# Nanobody variants against a Paenibacillaceae GRAM domain-containing protein

The starting design is a 120-residue nanobody (VHH) that sits across a strand and a neighboring helix of its target, a GRAM domain-containing protein from Paenibacillaceae. All structures and effects here are computed predictions, and real binding may differ.

Target sequence: MELSPSEYVVKERIPANLFRSVEAVGGRLTITNERLLFTPHMINIQTESVEINMADIVGVEKRNTMGLVPNGIKITNRYGSEFKFVVYKRAQLIELINQYRVYGMSPDSNRIY

Starting design: QVQLVESGGGMVQPGGSLRLSCAASGFYFKHLEQSWVRRAPGKGPEWVSTIHTIHDSPDYADSVKGRFTISRDNAKNTLYLQMNSLKPEDTALYYCAKKRWNDLGAFDYWGQGTQVTVSS

Predicted complex (target, then binder):
């Protein structure tokens, strides 16, 4: 994993499954201050790493599914893409993502009194 | 044009309660997240809580779970934050935020903030 000069790892090697269409792909999730990176255990033509920039995230929510993947999260980006993960301790993961995506969302264009 | 106005801040003693309101006016999109974000003196923004348009289970930062409750009144276009068992570390300027989503980028709508001060 190649980091930019201002980038640092917040939490790494988080066990995760990414739901792609009808399949769940196992791998590891890494959170930095700038992005999420999902690395599948097996990389092939149908499974490749997924990168989600914090600045592109417009929603992070609990995914209360009745399907094959219990108790996950759904991340929505500004392009309308949805990324559905199954993770342990999802409340902690939601908090990390929300803290780092608001860290880049500054009201500096608005005055603070 | 969307305008957000926070209110309900003030000074309270530790253990006290306050209810923050965020009144929205103008046009906005219903599918957006609605959030409370706070900024303590000398610190960057800290996410507090988010409520989603469709879901019943809002999300909270660990530091406020069990003490704060986010809610929304759709008829009044108003977001609320009920803050109980307040602590000195809750002292901050509290903003409500609505995130607009479109293909050209993300636009965040922020109010001017309402000050909450918790001290003896």

Numbering runs sequentially along each chain, not by an antibody scheme. The binder's CDR loops cover the strand: E33 and H52 hydrogen-bond to the backbone of target V60, while K99 and W101 rest on target V58. Binder E33 and D59 form salt bridges with target R101 and K62, respectively. In the binder's framework, V37 and W47 meet the helix, and W110 lies against target M105 and P107 in the loop beyond it.

## 1. Positions 101 and 105

Mutating W to F at position 101 and G to Y at position 105, both in CDR3, lowers predicted affinity relative to the start. W101 originally lies against target V58, R78 and G80, while G105 grazes target R78. The variant cannot be placed reliably, so either the smaller ring or the added bulk could be responsible.

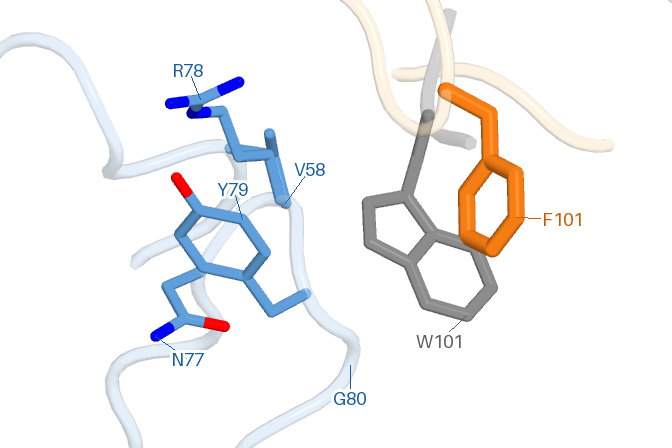
W to F at position 101 near target V58, R78 and G80, with the old side chain gray, the new one orange and target residues blue. Dashes in these pictures mark polar contacts in a single prediction; the text follows the consensus of the predictions, so the two can differ.

## 2. Position 105

With G to E at position 105 alone, the binder is predicted to bind far worse. Glutamate might seem a good partner for nearby target R78, but no dependable binding mode emerges. CDR3 may rely on glycine's small size or flexibility in this background.

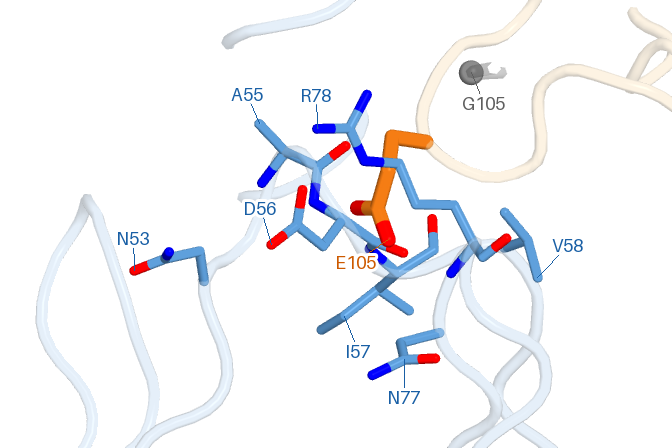
G to E at position 105, overlaid on the earlier pose near target D56, V58 and R78.

## 3. Positions 52 and 101

Pairing H to Y at position 52 with W to F at position 101 gives lower predicted affinity. In CDR2, H52 normally bonds to the backbone of target V60 and touches target E61; where the new rings sit is uncertain. Variant 1 shares F101, which casts suspicion on it without isolating it.

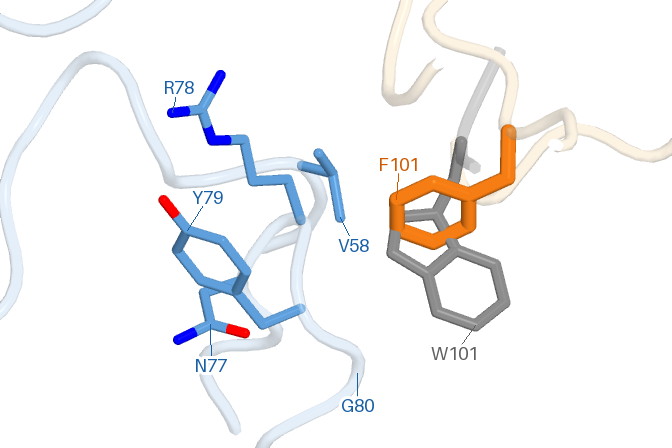
W to F at position 101 beside target V58, R78 and G80.

## 4. Positions 47 and 105

Predicted affinity falls sharply with W to G at position 47 and G to W at position 105. Glycine removes the framework ring that covers target E95, N98 and V102, while tryptophan adds bulk to CDR3. Without a reliable model of the complex, both remain plausible causes.

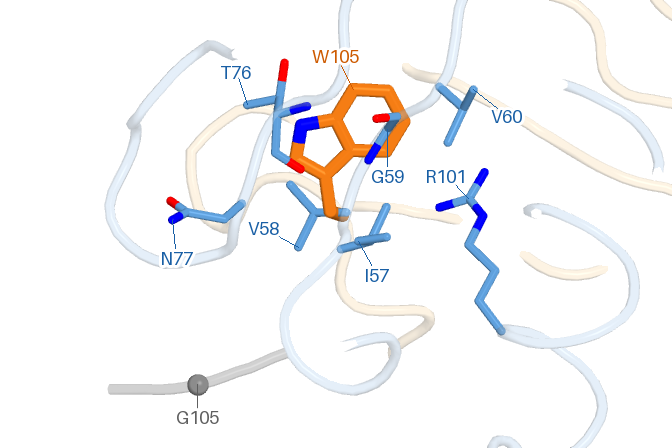
G to W at position 105, overlaid on the earlier pose near target V58, T76 and R101.

## 5. Position 99

Changing K to L at position 99 makes predicted affinity much lower. The CDR3 lysine leans on target V58, a contact leucine could in principle supply, yet the variant finds no convincing placement. Lysine's reach or charged tip may matter more than hydrophobicity.

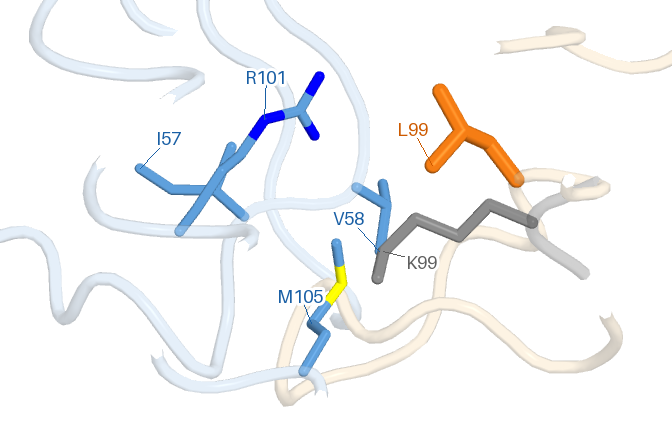
K to L at position 99, overlaid on the earlier pose near target I57, V58 and R101.

## 6. Position 47

The variant with W to M at position 47 is predicted to bind far worse. W47 spreads over the target helix, and its backbone bonds to target Q99. Methionine yields no trustworthy pose, suggesting that a flexible hydrophobic chain cannot replace the broad ring.

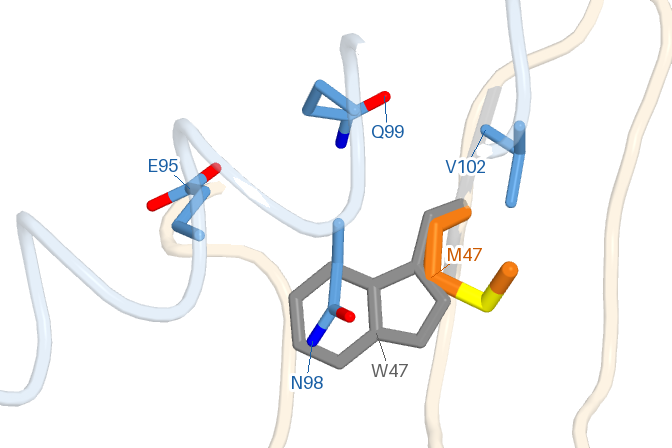
W to M at position 47, overlaid on the earlier pose near target E95, N98, Q99 and V102.

## 7. Position 99

Mutating K to Y at position 99 lowers predicted affinity, though less than leucine does. Tyrosine trades the flexible, charged chain on target V58 for a neutral ring, whose placement is unresolved. The start remains the running best.

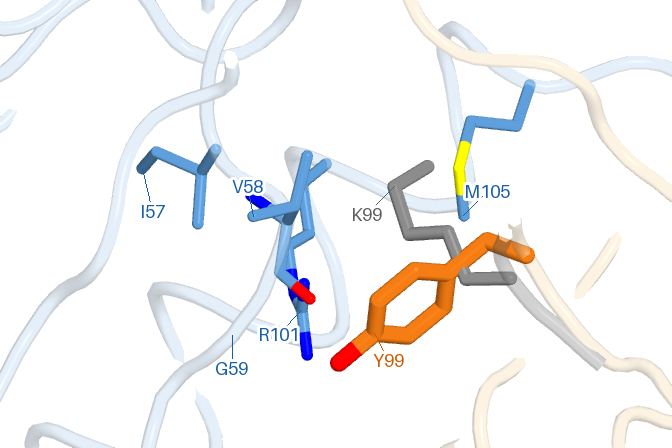
K to Y at position 99, overlaid on the earlier pose near target V58 and R101.

## 8. Position 103

With D to P at position 103, predicted affinity is higher, and this variant becomes the running best. The CDR3 aspartate only brushes target R78, and proline makes no consistent contact. Elsewhere, binder D108 settles against target M105, while binder K99 approaches the like-charged target R101. The benefit may be indirect, with proline restricting the loop to a favorable shape.

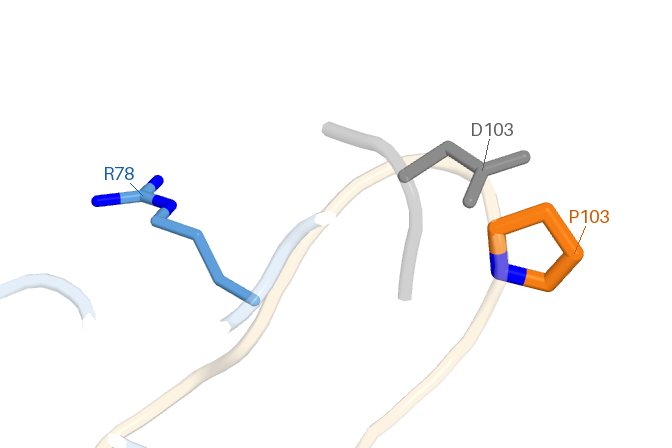
D to P at position 103 near target R78.

## 9. Position 108

Adding D to F at position 108 gives a variant predicted to bind worse. Both CDR3 side chains rest on target M105. Binder K99 gains a hydrogen bond to the backbone of target I57, but binder L32 leaves target V58, a loss that may outweigh the gain.

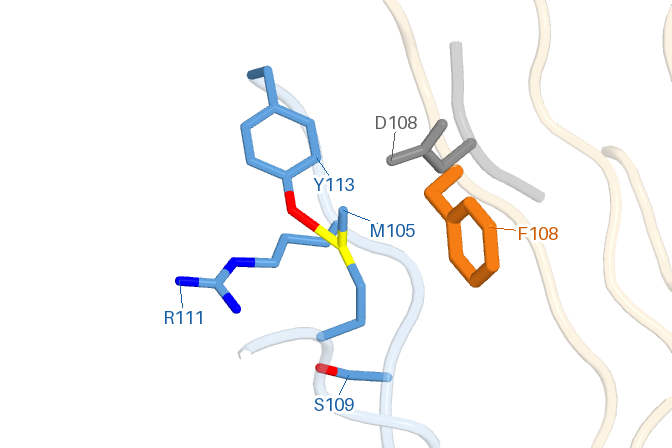
D to F at position 108 near target M105, R111 and Y113.

## 10. Positions 106 and 109

Together, A to Y at position 106 and Y to L at position 109 leave predicted affinity essentially unchanged, and neither CDR3 mutation is kept. Y106 retains alanine's contact with target V58 and also reaches target R78, while position 109 skims target N110 either way. Binder H55 loses a hydrogen bond to target E61, possibly offsetting the extra packing.

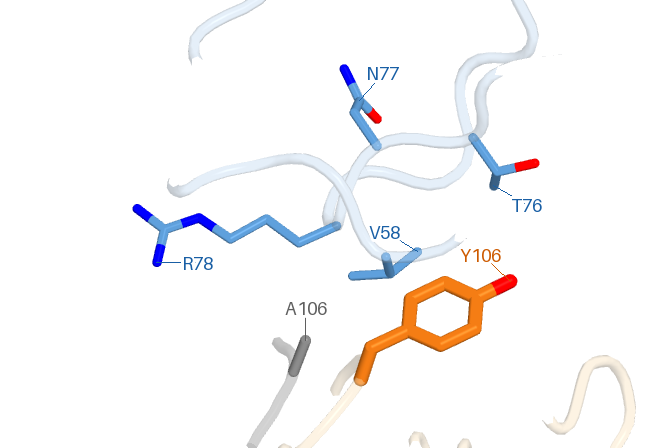
A to Y at position 106 near target V58 and R78.

## 11. Position 46

Predicted affinity rises with E to Y at position 46, which joins P103 in the running best. The framework glutamate hardly reaches target Q99 and V102, whereas tyrosine lies against Q99. Binder W47 now also presses on target Q99, although binder P45 loses its backbone hydrogen bond there. Fuller coverage of the helix probably explains the gain.

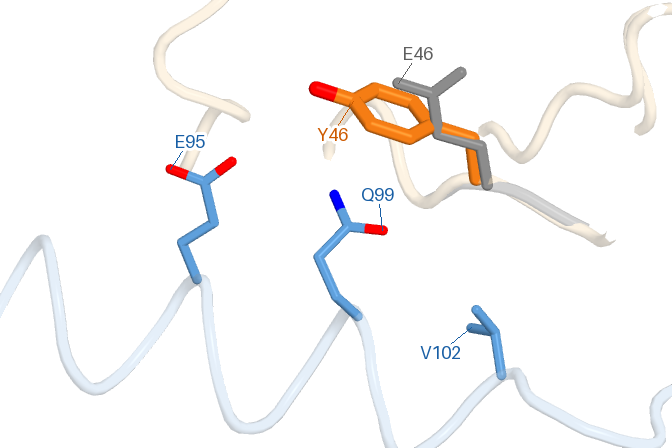
E to Y at position 46 near target E95, Q99 and V102.

## 12. Positions 105 and 108

The variant combining G to E at position 105 with D to F at position 108 is predicted to bind better and becomes the running best. In the preceding best, D108 forms a salt bridge with target R111 and a hydrogen bond to target Y113. F108 exchanges these for packing against target R101, V102 and M105, whose nonpolar portions suit a ring. G105 grazes target Y113, and E105 adds only a glancing contact with target R78. Binder L32 and A106 gain contact with target T76 and R78, respectively.

Each mutation alone lowers predicted affinity in an earlier background, so the gain may depend on their pairing, on the mutations already carried, or on both.

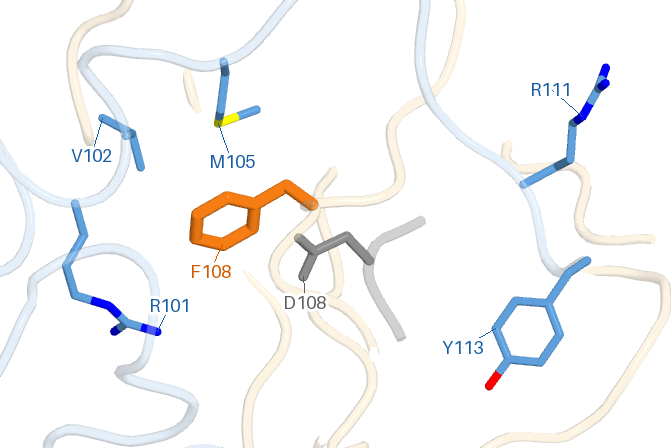
D to F at position 108 near target R101, V102 and M105.

## 13. Position 102

Changing N to W at position 102 sends predicted affinity far lower. The CDR3 asparagine lightly touches target R78, and tryptophan finds no lasting partner. Binder Y95 gains contact with target P107, but binder L32, R39 and W101 lose their respective contacts with target T76, M105 and V58. The bulky ring may disturb how the loop sits.

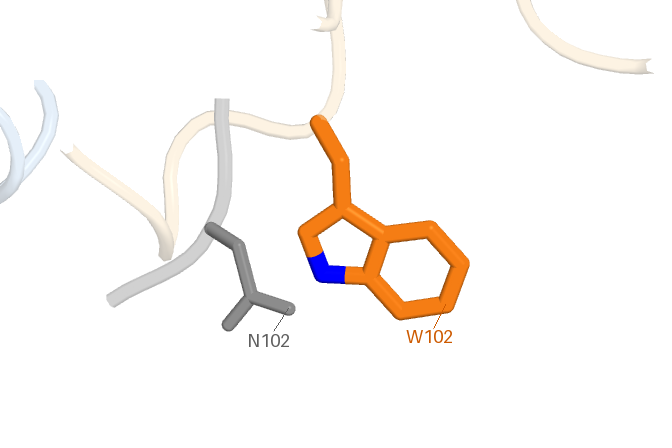
N to W at position 102, with the old binder overlaid on the new pose and no target residue close enough to draw.

## 14. Positions 27 and 99

With F to W at position 27 and K to F at position 99, predicted affinity is much lower. Position 27, in CDR1, has no stable target contact either way. In the running best, K99 hydrogen-bonds to the backbone of target A55 and I57. F99 rests on target V58 and Y113 but cannot make those bonds, so it is the likelier cause, although it is not tested alone.

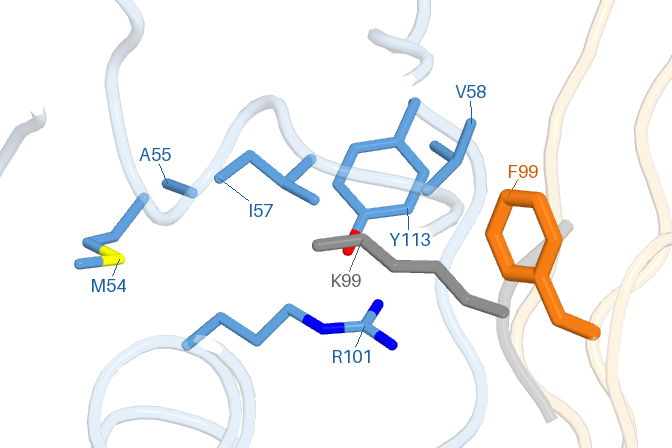
K to F at position 99 near target A55, I57, V58 and Y113.

## 15. Positions 99 and 104

A variant carrying K to H at position 99 and L to N at position 104 is predicted to bind far worse. The shorter histidine loses lysine's bonds to the target backbone and only skims target V58, R101 and Y113. N104 gives up leucine's faint contacts with target R78 and Y113, and binder F108 leaves target R101. The other variants at position 99 point to the loss of lysine, though N104 may contribute.

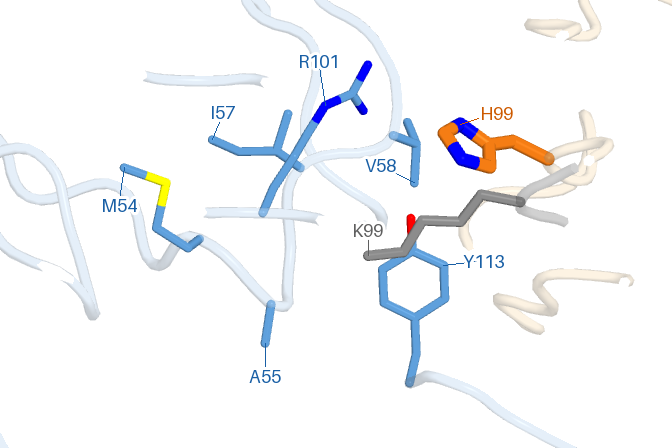
K to H at position 99 near target A55, I57, V58 and R101.

## 16. Position 47

Mutating W to K at position 47 greatly lowers predicted affinity. The ring covering target E95, N98 and Q99 is gone, and no reliable pose remains. Lysine could in principle pair with target E95 but, like methionine, it lacks the flat surface this helix seems to favor.

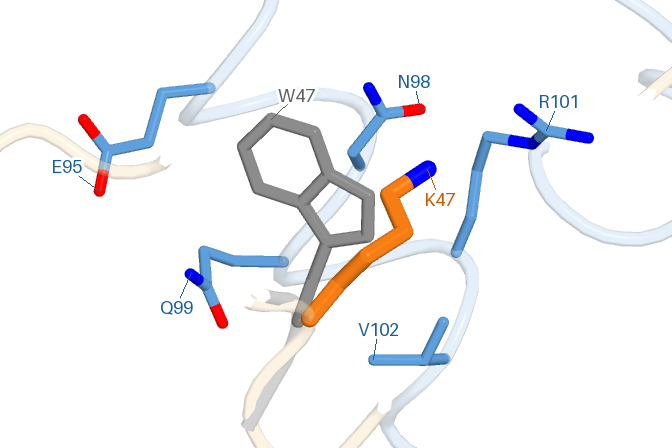
W to K at position 47, overlaid on the earlier pose near target E95, N98 and Q99.

## 17. Positions 52 and 103

Predicted affinity is lower with H to Q at position 52 and P to F at position 103. Q52 keeps histidine's contact with target E61 and adds a bond to the backbone of target V60. P103 by now touches target Y79 and bonds through its backbone to target R78, whereas F103 holds neither contact. The binder shifts, and its L32 leaves target V58 and T76. Losing proline's rigidity may be responsible, but the two effects are not separated.

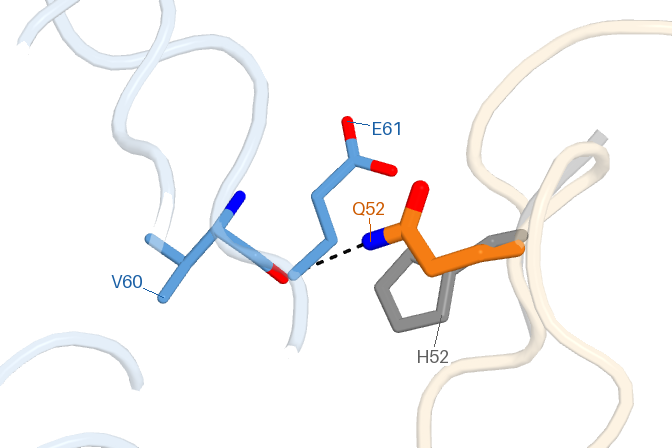
H to Q at position 52 near target V60 and E61.

## The overall best design

Variant 12 is the overall best and is predicted to bind far better than the start. It carries E to Y at position 46, D to P at position 103, G to E at position 105 and D to F at position 108.

Final design: QVQLVESGGGMVQPGGSLRLSCAASGFYFKHLEQSWVRRAPGKGPYWVSTIHTIHDSPDYADSVKGRFTISRDNAKNTLYLQMNSLKPEDTALYYCAKKRWNPLEAFFYWGQGTQVTVSS

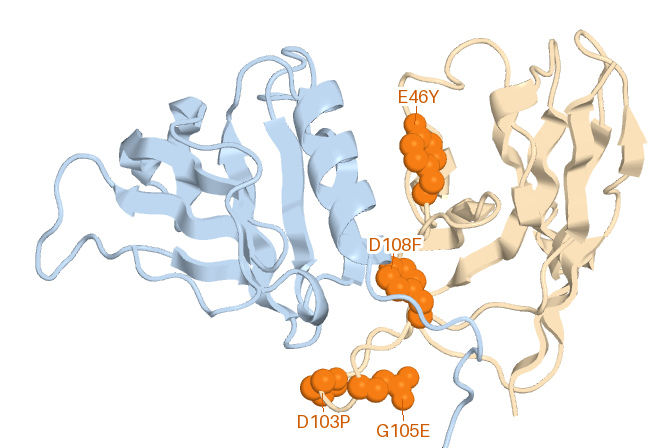
The final complex, with the target pale blue, the binder pale orange and side chains that differ from the start as orange spheres.

## What this target wants from a binder

Along the target helix, the predictions favor aromatic binder side chains: tryptophan at 47, tyrosine at 46 and, in the final background with E105, phenylalanine at 108. Around the strand, they favor polar groups that reach the target backbone, especially lysine at 99. Binder E33 and D59 supply salt bridges in both the starting and final models, though neither is varied. In CDR3, proline is favored at 103, and W101 appears worth keeping against target V58 and R78.

The predictions disfavor flexible replacements for W47, hydrophobic or ring-shaped replacements for K99, and tryptophan at 102. Preferences at binder positions 105 and 108 depend on the surrounding sequence, so mutations there are best judged in combination.